Researcher: The target is a DUF2218 domain-containing protein from Vibrio, possibly just one domain of it: MIKLWANVETAKAEKYQTVMTRHFQRKVEVIWNENEACVYFPTGIGYLTVTDNLLQIRCESETEEKLKIVQSVLESHFHQFTHRENLALEWHTLK

The starting binder is a nanobody: DVQLQASGGGSVQAGGSLRLSCVASQNISDFKALGWYRQVPGSQRERVALIVKDLIYYAGSVEGRFTISRDNAKNSIYLQMNNLKPEDSAVYYCRAMSSRSYWGQGTQVTVSS

Predicted complex (target, then binder):
């Protein structure tokens, strides 16, 4: 599995996690584990984790092509729901 | 509480095969996800294979060699492991997930070169 992550600090971290997961669970399975929502896409897995005012977005997939698809879906929806704050995701590879 | 009993581990030479089994104490169709994980001493558990509804995910290191399956009638989850390599040596744990996670006790797999 190839893995990416991005952290963002916002007072609305929990709100953004909630709206994104509610949106995704209308189409795919979402399973919660404490403060982490696991989103199971056909192309890979997304994770939304909140600790205090930190929202961590992670994704993983079997190929770089599929990983780009999961990353794109997560990033576009993040921007859609957070546009008022003008937040940016900076992605890093997790080895 | 849900109980999972893992079995089928053992010692095998590289290139060999093993089939792991995990029997649940309740109907496995009640879970959102079912999987196999493995752990070597000093490391965190690593996901090997996972079934979520109709989707199946494999770790890249085992894709094409391992196959996860389920038999609802027998309340069982299986991991067919082919072309085993020494780096596959670990304790293998089955997992069932709903609102909570439930883990099997583990079964040791040892692959010698």
């Amino acid at each position: 599995m190839i893995k990416l992550w991005a952290n963002v600090e916002t007072a609305k971290a929990e709100k953004y996690q909630t709206v994104m997961t509610r949106h995704f669970q209308r189409k795919v399975e979402v399973i919660w584990n404490e403060n982490e929502a696991c989103v199971y896409f056909p192309t890979g897995i997304g994770y939304l984790t909140v600790t205090d005012n930190l929202l961590q977005i992670r994704c993983e997939s079997e190929t770089e092509e599929k990983l780009k698809i999961v990353q794109s879906v997560l990033e576009s929806h993040f921007h859609q729901f957070t546009h008022r704050e003008n937040l940016a995701l900076e992605w890093h590879t997790l080895k | 509480d849900v109980q999972l009993q893992a079995s089928g581990g053992g010692s095998v030479q590289a290139g060999g095969s093993l089939r792991l089994s995990c029997v649940a104490s309740q109907n496995i169709s009640d879970f959102k996800a079912l999987g196999w994980y493995r752990q070597v001493p000093g490391s965190q558990r690593e996901r090997v294979a996972l079934i979520v509804k109709d989707l199946i995910y494999y770790a890249g290191s085992v894709e094409g060699r391992f196959t996860i399956s389920r038999d609802n009638a027998k309340n069982s989850i299986y991991l067919q492991m082919n072309n085993l390599k020494p780096e596959d040596s670990a304790v293998y744990y089955c997992r069932a997930m709903s609102s909570r996670s439930y883990w099997g006790q583990g079964t040791q797999v040892t692959v010698s070169s």

Where do they meet?

Modeller: Mostly on the target's strands and adjoining loops, around Glu29, Ile31 and the stretch from Tyr40 to Tyr47. The binder contributes Lys32 from CDR1, several CDR2 residues, and framework Arg47, which forms a salt bridge with target Glu60. Numbering is sequential along each chain, with no antibody scheme. Every structure and change in binding here is computed rather than measured.

Researcher: The first step is Val52→Lys/Leu55→Met in CDR2. Val52 rests against target Glu29 and Tyr40, and Leu55 against target Pro42. Which direction does binding move?

Modeller: Sharply downward, in the prediction. No reliable bound arrangement emerges. A long, charged lysine may fit poorly in valine's place, even near a glutamate, but either substitution could be responsible.

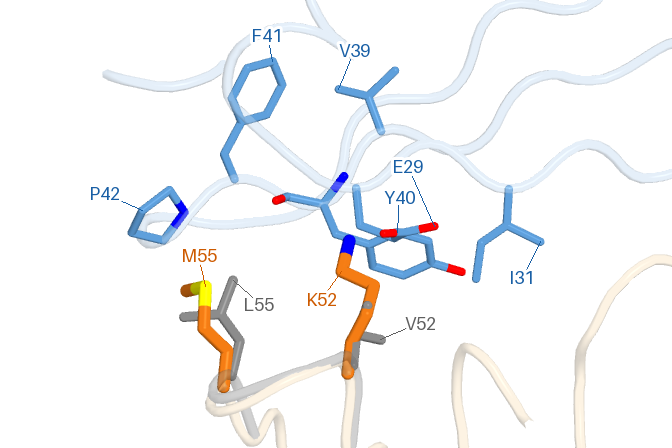
Val52→Lys/Leu55→Met overlaid on the earlier pose near target Glu29, Tyr40 and Pro42, with old side chains gray, new ones orange and target residues blue. Only one of the repeated predictions is pictured each time, with dashes for its possible hydrogen bonds; the text goes by what most predictions agree on, which may be fewer bonds.

Researcher: Binder Ala33 in CDR1 grazes target Ile31, and Leu50 in CDR2 lies against target Tyr40. What would you expect from Ala33→Gly/Leu50→Ser?

Modeller: Expect stronger binding, probably; this becomes the running best. Gly33 still grazes Ile31, while Ser50 has no lasting contact. Binder Tyr57 gains a hydrogen bond to the target's Tyr40 backbone, Arg47 trades its hydrogen bond to target Tyr47 for packing against target Ile45, and binder Glu63 settles against target Glu62. Binder Leu55 loosens from target Pro42. The smaller residues may let the surfaces seat differently, though neither can be credited alone.

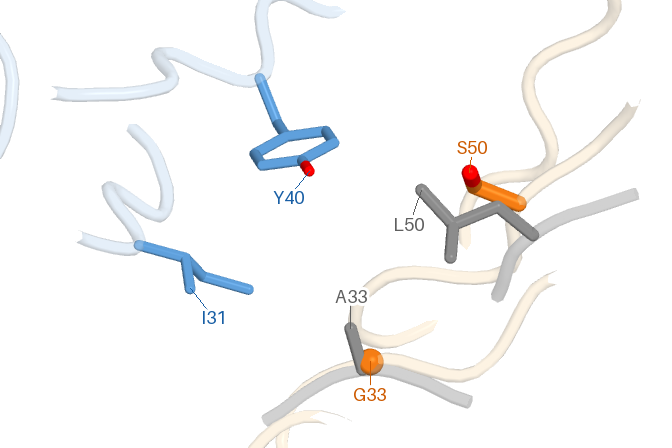
Ala33→Gly/Leu50→Ser beside target Ile31 and Tyr40.

Researcher: Next is Gly33→Lys/Tyr57→Arg. Gly33 skims target Ile31. Tyr57, in CDR2, hydrogen-bonds to the backbone of target Tyr40 and Phe41 and packs against both, plus Gly44 and Ile45. True or false: this binds less well than the running best.

Modeller: True, it is predicted to bind far less well, with no convincing complex. Arginine may fail to reproduce the ring's fit, or lysine may crowd a tight spot.

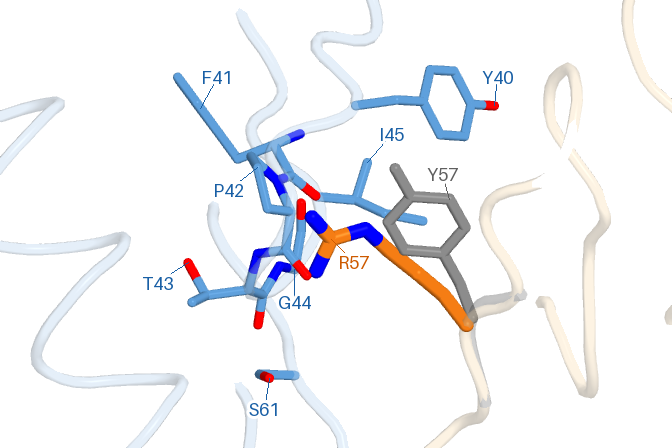
Tyr57→Arg overlaid on the earlier pose near target Tyr40, Phe41, Gly44 and Ile45.

Researcher: Binder Tyr58, also in CDR2, only brushes target Glu62. Would Tyr58→Ser disrupt binding?

Modeller: Yes, predicted binding weakens, so tyrosine stays. Ser58 faintly contacts target Met1, and binder Glu63 stops packing against target Glu62. These small shifts don't clearly explain the decline.

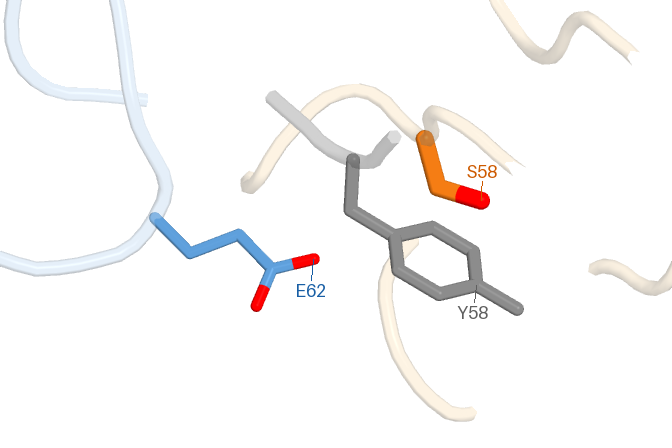
Tyr58→Ser beside target Glu62.

Researcher: Binder Lys32 forms a salt bridge with target Glu29 and leans on target Ile31. Which way does binding move with Lys32→His?

Modeller: Steeply downward, as modelled, leaving no dependable placement. Histidine is shorter and mostly uncharged at neutral pH, so it probably cannot maintain the salt bridge.

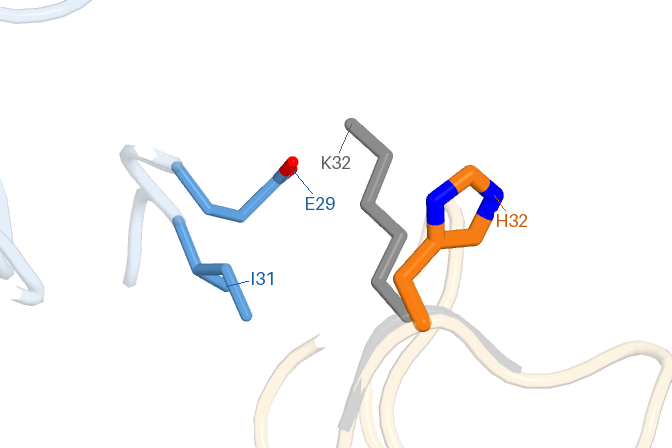
Lys32→His overlaid on the earlier pose near target Glu29 and Ile31.

Researcher: Binder Ala59 in CDR2 has no persistent contact with the target. What would you expect from Ala59→Met?

Modeller: Expect much weaker binding, likely. Methionine makes no persistent contact either, so the contacts don't explain it. Alanine stays.

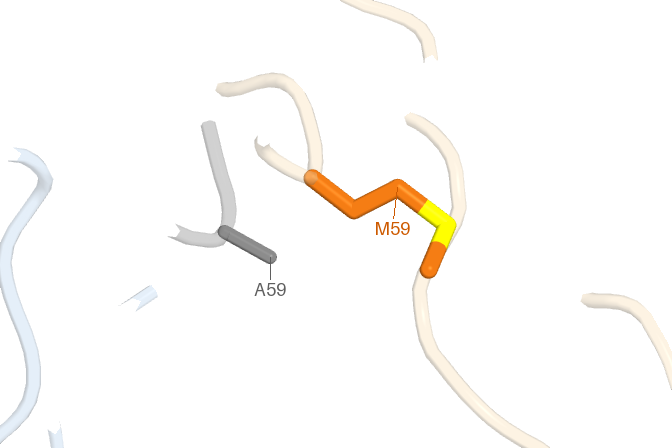
Ala59→Met, with no target residue near enough to draw.

Researcher: Binder Met97 in CDR3 sits against target Ile31. True or false: with Met97→Glu, binding falls short of the running best.

Modeller: True, and by a wide predicted margin. The binder finds no settled position. Glutamate would put a negative charge against a hydrophobic isoleucine, probably a poor exchange for methionine's flexible, nonpolar chain.

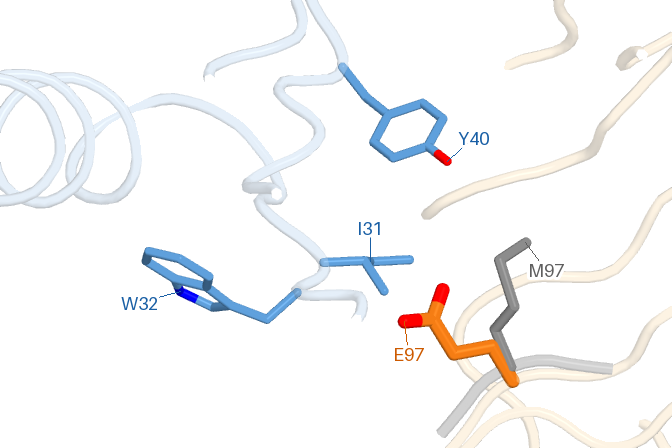
Met97→Glu overlaid on the earlier pose near target Ile31, Trp32 and Tyr40.

Researcher: Would Tyr57→Phe/Met97→Glu disrupt binding? Tyr57 holds the backbone of target Tyr40 and Phe41, and Met97 covers target Ile31.

Modeller: Yes, severely in the prediction, with no credible complex. Phenylalanine keeps the ring and drops the hydroxyl, but Met97→Glu is damaging enough alone that this step cannot tell us what the hydroxyl is worth.

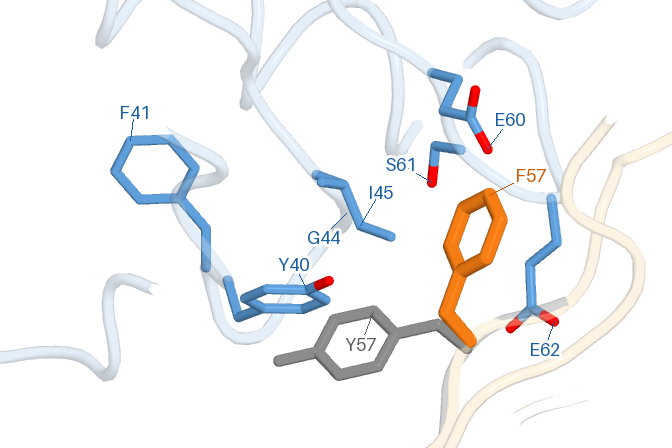
Tyr57→Phe overlaid on the earlier pose near target Tyr40, Phe41, Gly44 and Ile45.

Researcher: Binder Val52 nestles against target Glu29 and Tyr40. Where does binding go with Val52→Leu?

Modeller: Far downward, by prediction, and no trustworthy pose remains. Leucine is also hydrophobic, but it is longer and branches farther from the backbone, which suggests that shape matters closely here.

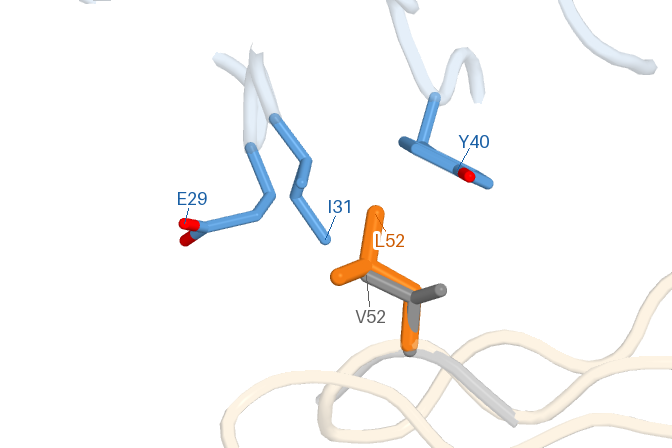
Val52→Leu overlaid on the earlier pose near target Glu29, Ile31 and Tyr40.

Researcher: In the running best, Leu55 just reaches target Pro42, while Met97 presses on target Ile31. What should I expect from Leu55→Phe/Met97→Glu?

Modeller: Expect far weaker binding, with no well-defined complex. The glutamate could account for the whole loss, so the effect of phenylalanine at 55 remains unknown.

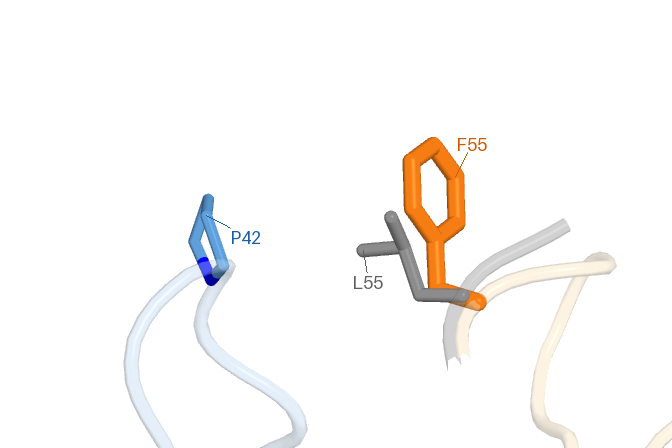
Leu55→Phe overlaid on the earlier pose near target Pro42.

Researcher: Now Tyr57→Thr alone, at the residue spanning target Tyr40, Phe41, Gly44 and Ile45. True or false: the binder no longer matches the running best.

Modeller: True, computed binding drops greatly, and the binder cannot be placed with confidence. Threonine has a hydroxyl but is probably much too short to cover the patch that tyrosine fills.

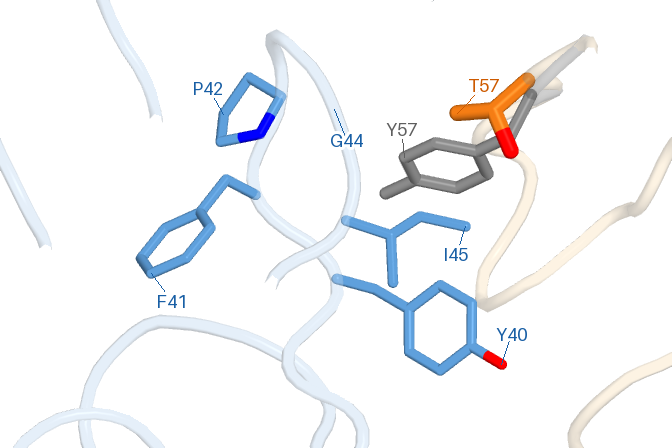
Tyr57→Thr overlaid on the earlier pose near target Tyr40, Phe41, Gly44 and Ile45.

Researcher: Binder Arg95 in CDR3 makes only glancing contact with target Asn33. Would Arg95→Asp disrupt binding?

Modeller: Yes, the predicted loss is large, with no reliable docking. That faint contact doesn't explain it. Reversing the charge may be unfavorable near a site rich in glutamates, or arginine may support the binder's own loop.

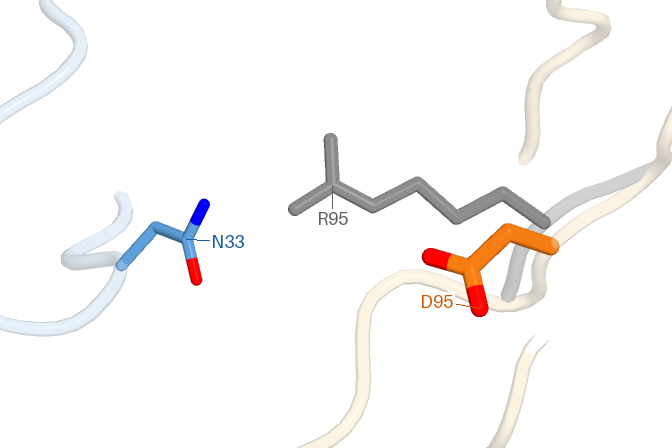
Arg95→Asp overlaid on the earlier pose near target Asn33.

Researcher: Binder Tyr58 still lightly touches target Glu62. Which direction does binding move with Tyr58→Leu?

Modeller: Upward, in the prediction, so Leu58 joins Gly33 and Ser50 in the running best. Leucine touches Glu62 just as lightly, so the contacts leave the gain unexplained. The aromatic ring appears dispensable here.

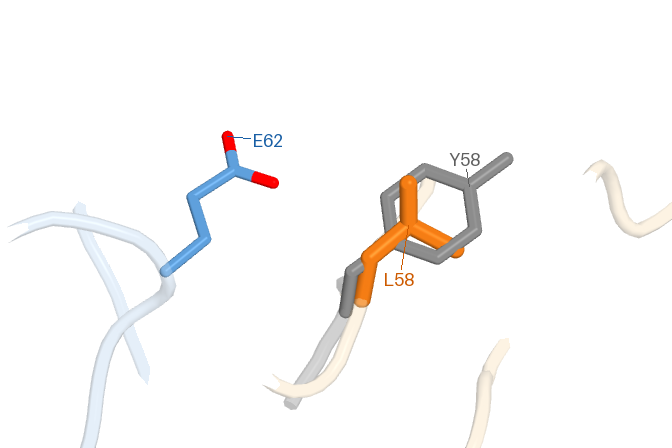
Tyr58→Leu beside target Glu62.

Researcher: Binder Val52 now contacts target Glu29, Ile31 and Tyr40, and Tyr57 keeps its packing and its bonds to the target backbone. What would you expect from Val52→Thr/Tyr57→Asp?

Modeller: Expect a large loss of binding, with no clear bound arrangement. Threonine adds polarity to a packed position, and aspartate replaces a broad ring with a short, charged group. Either could plausibly do the damage.

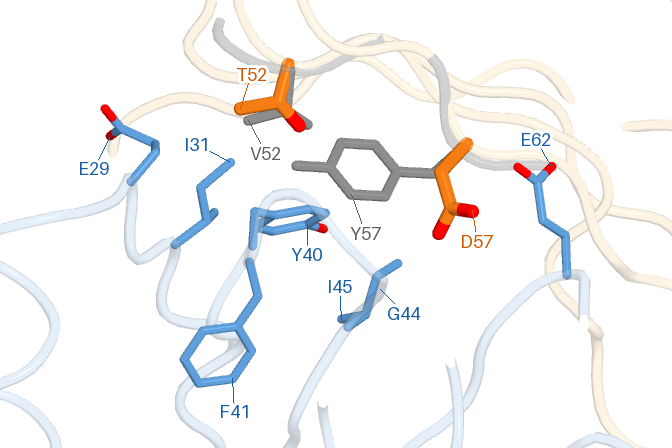
Val52→Thr/Tyr57→Asp overlaid on the earlier pose near target Glu29, Ile31, Tyr40 and Phe41.

Researcher: Met97→Glu comes up with Leu58 in place, and Met97 still lies on target Ile31. True or false: it binds less well than the running best.

Modeller: True, far less well as modelled, again without a convincing pose. The change at 58 apparently does nothing to offset a charge beside Ile31.

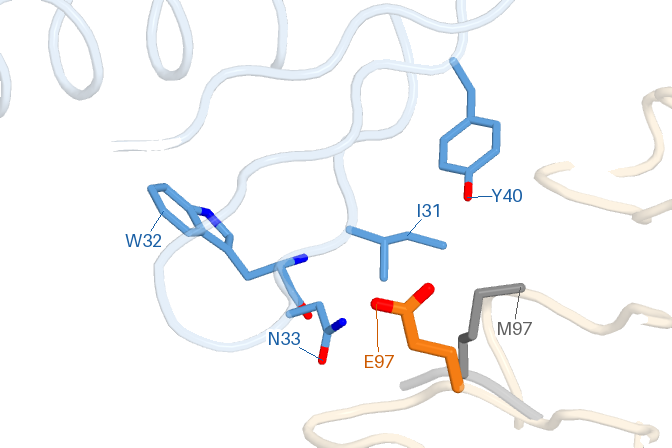
Met97→Glu overlaid on the earlier pose near target Ile31, Trp32, Asn33 and Tyr40.

Researcher: Binder Leu58 has only marginal contact with target Glu62. Would Leu58→Asn disrupt binding?

Modeller: No, it enhances predicted binding and becomes the running best. Asn58 packs against Glu62, while binder Glu63 no longer does. A neutral amide may suit that acidic neighbor. Serine also loses the Glu63 contact yet fares worse, so asparagine's own packing is a likelier reason than separating the two glutamates.

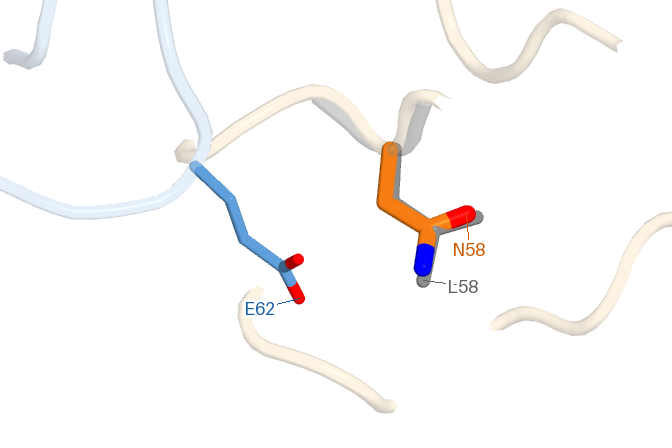
Leu58→Asn beside target Glu62.

Researcher: In CDR3, Met97 rests on target Ile31, and Ser98 skirts target Ile31 and Trp32. Which way does binding move with Met97→Val/Ser98→Met?

Modeller: Strongly downward, by prediction, with no dependable complex, so neither is kept. Valine may lack methionine's reach, or the added bulk at 98 may interfere; the pair doesn't distinguish these.

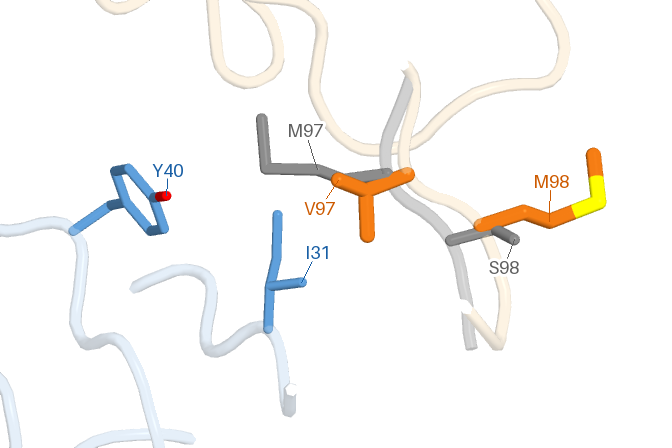
Met97→Val/Ser98→Met overlaid on the earlier pose near target Ile31 and Tyr40.

Researcher: Which design is best overall?

Modeller: The one carrying Ala33→Gly/Leu50→Ser/Tyr58→Asn: DVQLQASGGGSVQAGGSLRLSCVASQNISDFKGLGWYRQVPGSQRERVASIVKDLIYNAGSVEGRFTISRDNAKNSIYLQMNNLKPEDSAVYYCRAMSSRSYWGQGTQVTVSS

It is predicted to bind far better than the start, and its interface is modelled with confidence.

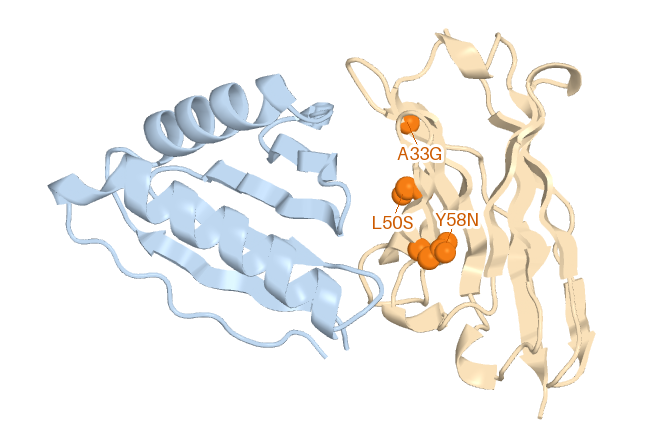
The whole final complex, with the target pale blue, the binder pale orange and side chains that differ from the start as orange spheres.

Researcher: What does this target want from a binder?

Modeller: The predictions favor tyrosine at binder position 57, bonding to the backbone of target Tyr40 and Phe41 and covering Gly44 and Ile45. Around target Glu29 and Ile31, they favor a long, positive lysine at 32, a compact valine at 52 and a flexible, nonpolar methionine at 97. Binder Arg47 adds a salt bridge to target Glu60 and packing against Ile45, binder Lys53 lies against target Glu29, and binder Ser61 against target Met1, though no step probes those three.

They also favor small residues at binder positions 33 and 50, taken as a pair, and asparagine at 58 beside target Glu62. They argue against acidic residues at 95 or 97, histidine at 32, threonine at 57, serine at 58, and extra bulk at 52 or 59.